Scientist: A helix-borne tyrosine stands out at this site on a Dyadobacter RelE/ParE family toxin, from a type II toxin-antitoxin system.

The target is: MALYNILLLKTAEIELNESYEWYEKQKVGLGNNFIGAISSCLSSIAGNPYKYSKRYGYELRFAPVLVFPFIIAYRAIKDDRVIHIVSIFHTSRNPKKFFS

The starting nanobody, numbered sequentially rather than by antibody convention, is: QVQLVESGGGVVQTGDSLMLSCTVSGHTFSVRIVGWFRQTPRKQREFVAAIIYGIGDTIYGNSVKGRFTVSRDNAKNMVYLRMNSLKPEDTAVYFCAVALRFTFQVDEEERYDYWGQGTQVTVSS

In silico complex, binder last:
Amino acid sequence: MALYNILLLKTAEIELNESYEWYEKQKVGLGNNFIGAISSCLSSIAGNPYKYSKRYGYELRFAPVLVFPFIIAYRAIKDDRVIHIVSIFHTSRNPKKFFS
Amino acid sequence: QVQLVESGGGVVQTGDSLMLSCTVSGHTFSVRIVGWFRQTPRKQREFVAAIIYGIGDTIYGNSVKGRFTVSRDNAKNMVYLRMNSLKPEDTAVYFCAVALRFTFQVDEEERYDYWGQGTQVTVSS
């Protein structure tokens, strides 16, 4: 059984690193906990890409990150067995920007 | 500014083990990933292994999975590549490299900001 490959798109990669730096400024080691939570969520997505339903018919799926107030927005590309990680964003942000 | 020095290369026999070290110095608090790559004269540089700082996740190229182990000694700012069951095909110059940003495309050379000079590993029949 082959797992889906994770591809972190440029926006998501930037968001990941910005959020890491922010948490690390709050407390040494907190950024590491954040990266661990993101990695766990990505592993869960790779193992079951269709676990979370599509929202608003736009082919995006949204996975909540445990412990941290973040959501991972992604698309599963079935033919290539690739998951595009579109955004990693704080739950206080408006997800409507993904549907424009 | 990050400086990398590989050590531990040499000539060994098929089936032997060897451990390479990568000493990381300078602005080490900025380091997010350490990767190992290898180069032979006829091939493009090949991804070998990487370790993601903070969480300690390790990733391996298919040709070395199960035989090589990457590990880190955080207190000494050193990353190790333990190579078991060596084959002539493992003969190469081995480089360590550092990325200053987290990514999960660790096998892409362009993700790495600093590179060591390389250490030669030669595996005899």

How do they meet?

Colleague: The structures and effects on binding are all computed, not measured. The binder's Arg32 in CDR1 and Phe102 in CDR3 lie against that tyrosine, target Tyr20. CDR2 meets target Ile35 and Ser39, while CDR3 reaches across helices to a strand.

Scientist: The first trial puts isoleucine in place of binder Gly54, in CDR2. What happens?

Colleague: It is predicted to diminish binding greatly. Glycine only grazes target Asn32, whereas isoleucine presses against Asn32 and Tyr20. The loop may need glycine's small size or flexibility.

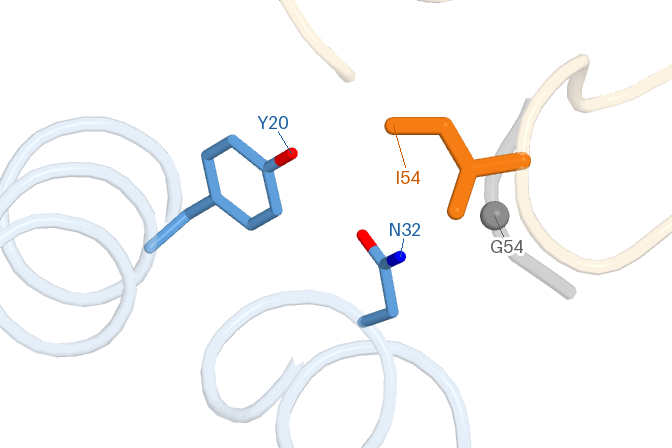
Isoleucine in place of Gly54 near target Tyr20 and Asn32, with the old residue gray, the new orange and the target blue. Each close-up shows one of several predicted models, with close polar atoms joined by dashes; only those that persist from model to model count as bonds in the text.

Scientist: What about tyrosine in place of Arg101 and isoleucine in place of Phe102, in CDR3?

Colleague: Together they sharply diminish predicted binding. Position 101 moves from target Asn17 to Glu13, while 102 keeps its partners. This trial cannot apportion the loss.

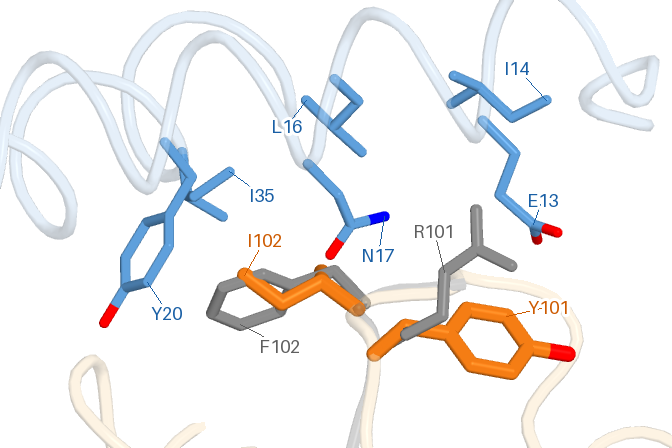
Tyrosine and isoleucine in place of Arg101 and Phe102, near target Glu13, Asn17, Tyr20 and Ile35.

Scientist: And glutamate in place of Asp57 in CDR2, with lysine in place of Arg111 in CDR3?

Colleague: The pair is predicted to boost binding, and both carry forward. Glu57 retains the hydrogen bond to target Ser39, and Lys111 the salt bridge to target Glu13. Binder Phe104 trades target Leu8 for Ser39. The same charges may fit better in new shapes, but neither swap can be credited alone.

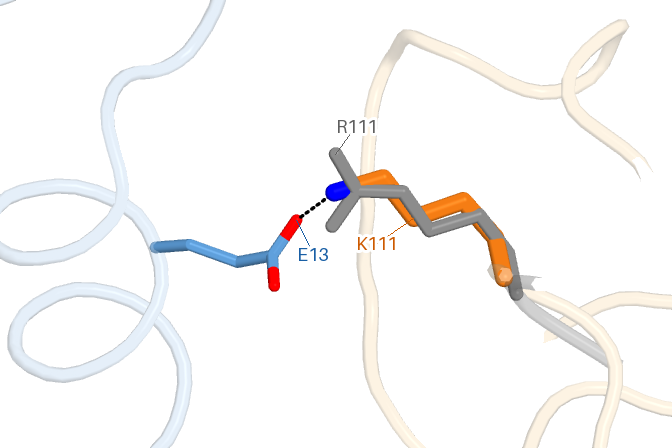
Lysine in place of Arg111, beside target Glu13.

Scientist: What does isoleucine in place of CDR3's Phe104 do?

Colleague: It is predicted to diminish binding greatly against the best design so far. Isoleucine keeps target Leu42 but leaves Ser39 for Ile6 and Leu8, and binder Gln105 loses a hydrogen bond to target Ile6's backbone. A broad ring may fill this space better.

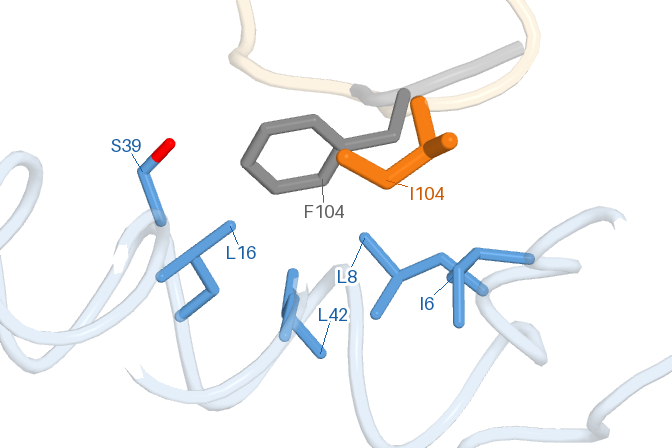
Isoleucine in place of Phe104, among target Ile6, Leu8, Ser39 and Leu42.

Scientist: And tryptophan in place of Phe104?

Colleague: That is predicted to boost binding, so it stays. The larger ring keeps target Ser39 and Leu42 and adds Ile35, plausibly burying more hydrophobic surface, although binder Gln105 stops packing against target Leu8.

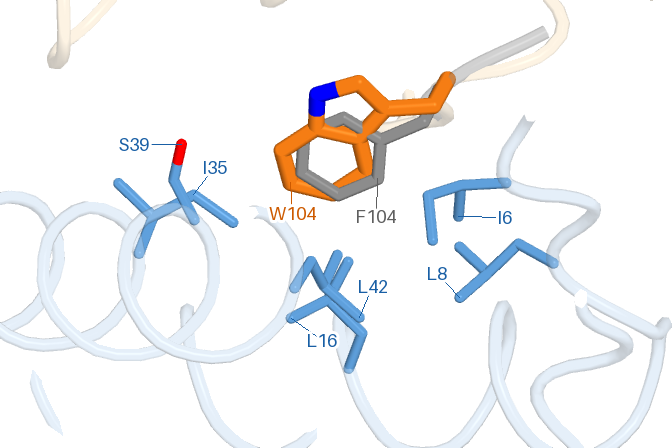
Tryptophan in place of Phe104, among target Ile35, Ser39 and Leu42.

Scientist: How about lysine in place of binder Arg101?

Colleague: Predicted binding is essentially unchanged, and arginine remains. Both rest against target Asn17, suggesting that either long, positive side chain serves.

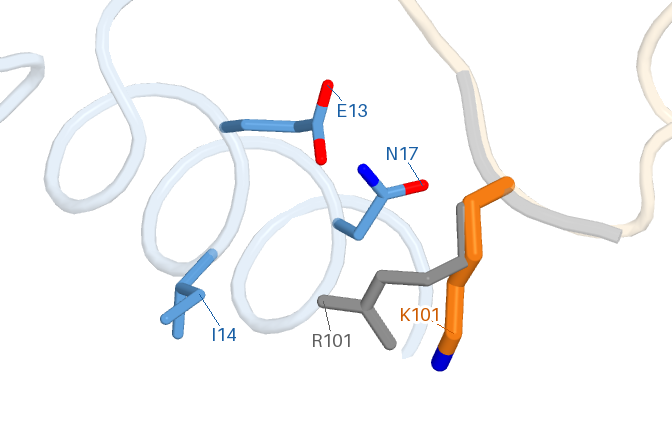
Lysine in place of Arg101, near target Glu13, Ile14 and Asn17.

Scientist: Suppose the binder takes tyrosine in place of Arg32 and arginine in place of Lys111?

Colleague: That is predicted to diminish binding severely. The old residues form salt bridges with target Glu21 and Glu13, respectively. The variant cannot be placed reliably, so its contacts are unknown.

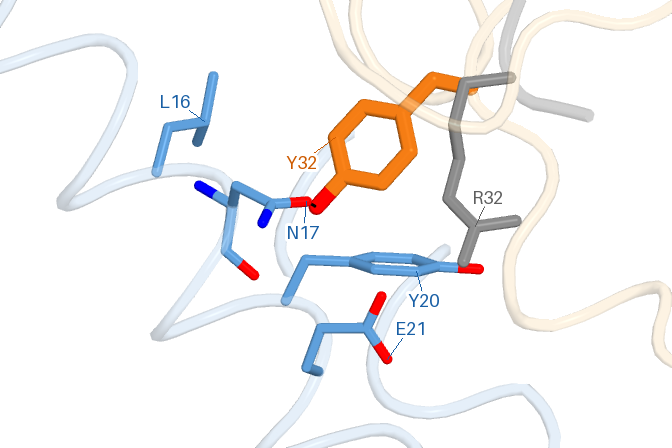
Tyrosine in place of Arg32, with target Leu16, Asn17, Tyr20 and Glu21.

Scientist: What about isoleucine in place of binder Phe102 alone?

Colleague: It is predicted to diminish binding. Isoleucine keeps the backbone hydrogen bond to target Asn17, still touches Tyr20 and Ile35, and adds Leu16. Those contacts don't explain the loss, though a flat ring may suit the target's tyrosine better.

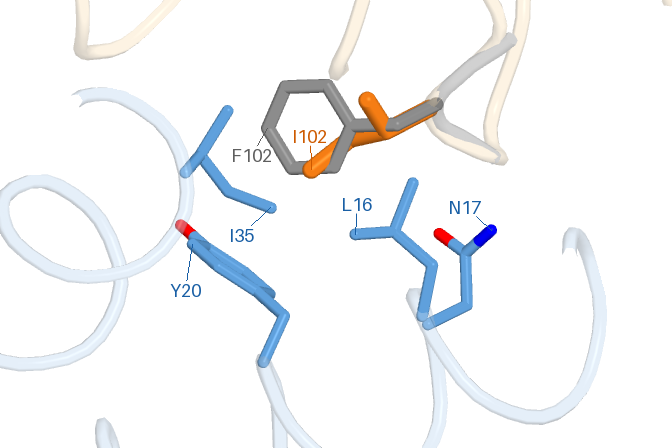
Isoleucine in place of Phe102, among target Leu16, Asn17, Tyr20 and Ile35.

Scientist: And tyrosine in place of Gln105, in CDR3?

Colleague: Predicted binding diminishes greatly. Glutamine lies against target Leu7 and hydrogen-bonds to the strand backbone at Ile6 and Leu8. With tyrosine, no trustworthy arrangement emerges; perhaps its ring is too bulky to sit along the strand.

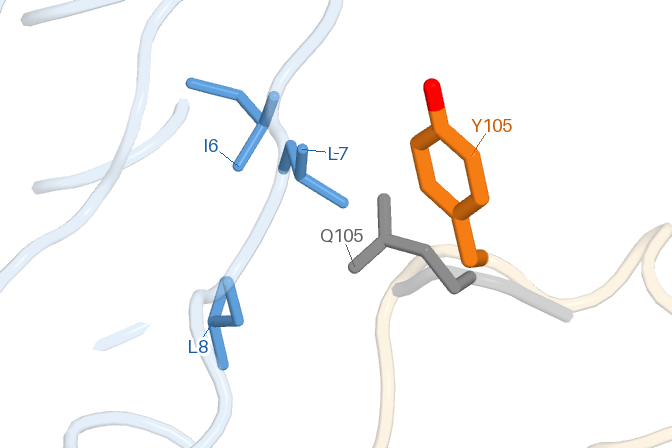
Tyrosine in place of Gln105, with target Ile6, Leu7 and Leu8.

Scientist: What does tyrosine in place of binder Arg32 do by itself?

Colleague: It is predicted to diminish binding severely, even with binder Lys111 retained. Placement is again uncertain. A neutral ring cannot replace the salt bridge to target Glu21, which likely matters.

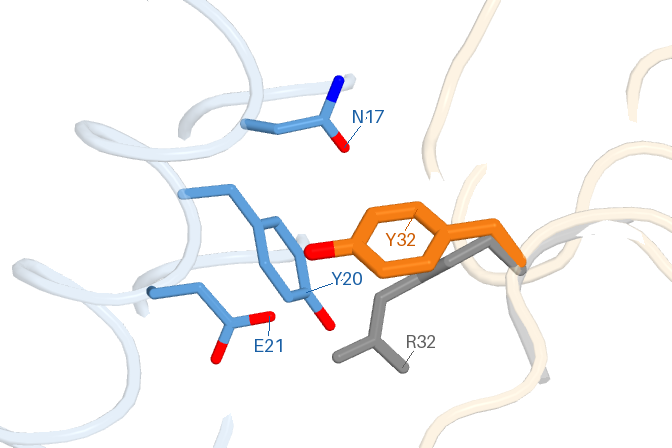
Tyrosine in place of Arg32, overlaid on the earlier design's pose near target Asn17, Tyr20 and Glu21.

Scientist: And glycine in place of Arg32?

Colleague: This too greatly diminishes predicted binding. Glycine makes no lasting contact, the binder shifts, and its Trp104 loses target Ile35. Arginine's hold on target Tyr20 and Glu21 therefore seems to anchor the interface.

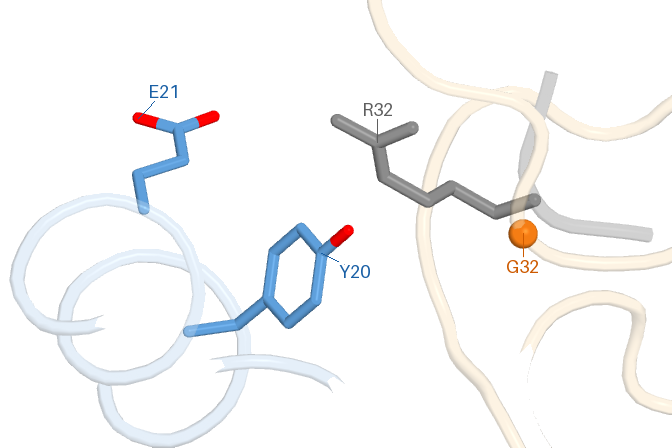
Glycine in place of Arg32, with target Tyr20 and Glu21.

Scientist: How does the binder fare with aspartate in place of Gly54 and leucine in place of Phe102?

Colleague: These swaps are predicted to diminish binding greatly. Aspartate hydrogen-bonds to target Tyr20 and meets Asn32, leucine keeps phenylalanine's partners, and binder Trp104 loses target Ile35. Losing the glycine, the ring or both could be responsible.

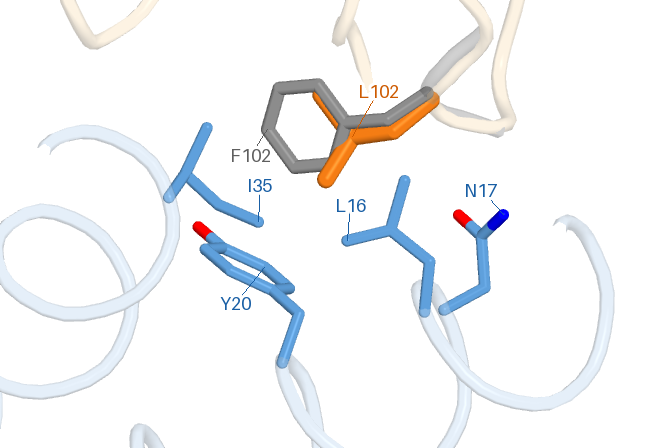
Leucine in place of Phe102, among target Leu16, Asn17, Tyr20 and Ile35.

Scientist: What about glycine in place of binder Arg101?

Colleague: Predicted binding diminishes. Packing against target Asn17 dwindles to a faint touch. Since lysine is tolerated, a long side chain probably supplies useful contact here.

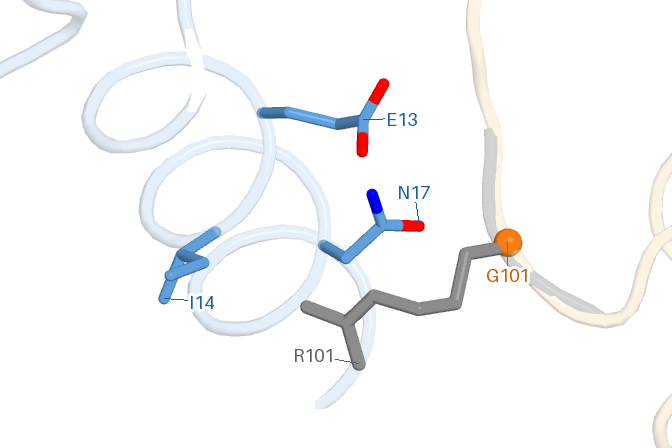
Glycine in place of Arg101, near target Glu13, Ile14 and Asn17.

Scientist: And methionine in place of binder Phe102?

Colleague: It is predicted to diminish binding sharply. Methionine keeps target Asn17 and Ile35 but exchanges Tyr20 for Leu16. In this design, that exchange may be costly.

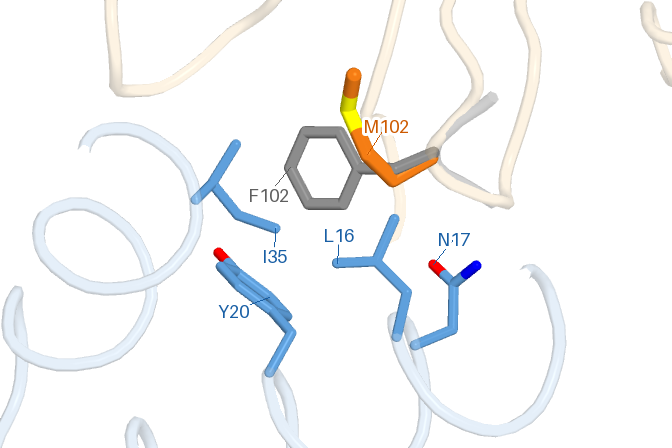
Methionine in place of Phe102, among target Leu16, Asn17, Tyr20 and Ile35.

Scientist: What happens with asparagine in place of binder Gln105?

Colleague: It is predicted to boost binding and joins the best design so far. The shorter amide gives up the bond to target Ile6, keeps Leu7 and the Leu8 backbone bond, and adds packing against Leu8 and a hydrogen bond to Glu13. Binder Thr103 now also nestles against target Glu13, and binder Trp104 against target Leu8 and Leu16, suggesting a more snugly seated loop.

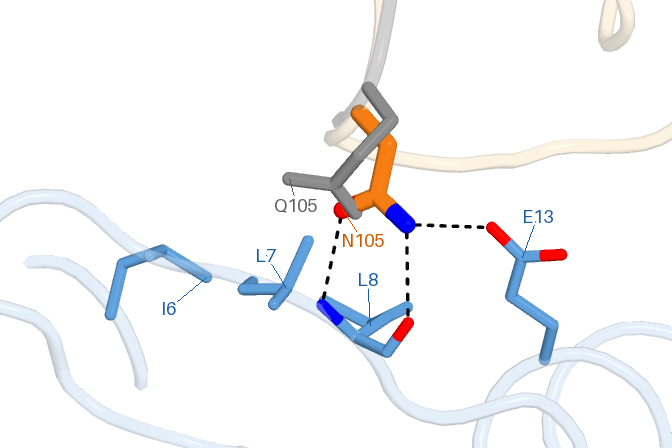
Asparagine in place of Gln105, near target Ile6, Leu7, Leu8 and Glu13.

Scientist: With Asn105 present, what does methionine in place of binder Phe102 do?

Colleague: Predicted binding is about level, and phenylalanine stays. Methionine again exchanges target Tyr20 for Leu16, and binder Asn105 loses target Leu7. The contacts don't explain the milder outcome; the ring's value apparently depends on the surrounding loop.

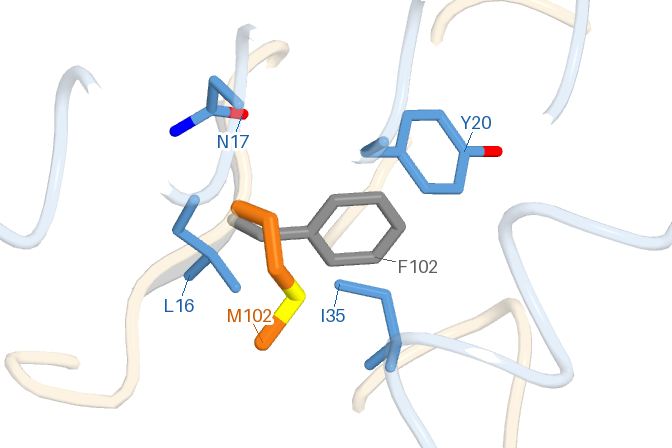
Methionine in place of Phe102, with target Leu16, Asn17, Tyr20 and Ile35.

Scientist: Which design is best overall?

Colleague: The one carrying Glu57, Trp104, Asn105 and Lys111, which together are predicted to boost binding greatly over the start, with a confidently modelled interface.

Its sequence is: QVQLVESGGGVVQTGDSLMLSCTVSGHTFSVRIVGWFRQTPRKQREFVAAIIYGIGETIYGNSVKGRFTVSRDNAKNMVYLRMNSLKPEDTAVYFCAVALRFTWNVDEEEKYDYWGQGTQVTVSS

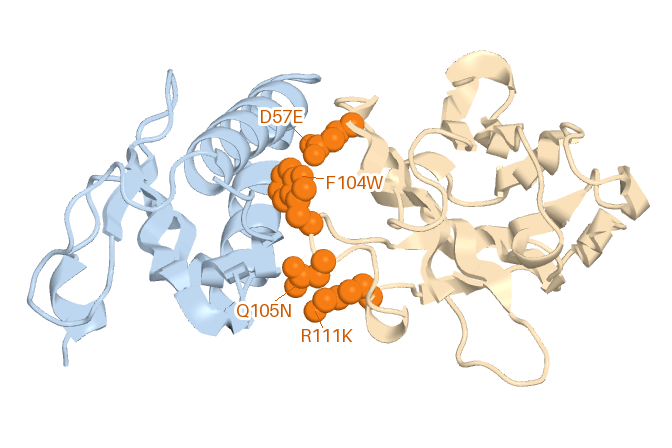
The final complex, with the target pale blue, the binder pale orange and the changed side chains as orange spheres.

Scientist: So what does this target want from a binder?

Colleague: The predictions favor a large aromatic at binder position 104, covering target Leu8, Leu16, Ile35, Ile38 and Leu42, and a short amide at 105, linking the target's strand to its Glu13. They favor arginine at 32 against target Tyr20 and Glu21, and a long side chain, arginine or lysine, at 101 against target Asn17. Phenylalanine is the dependable choice at 102, with methionine matching it only alongside Asn105. Glu57 and Lys111 are favored as a pair, facing target Ser39 and Glu13.

In the binder, they argue against tyrosine or glycine at 32, isoleucine at 54, 102 or 104, glycine at 101 and tyrosine at 105. Extra contacts alone do not ensure better predicted binding: every retained swap keeps its side chain's chemical character while adjusting its size or reach.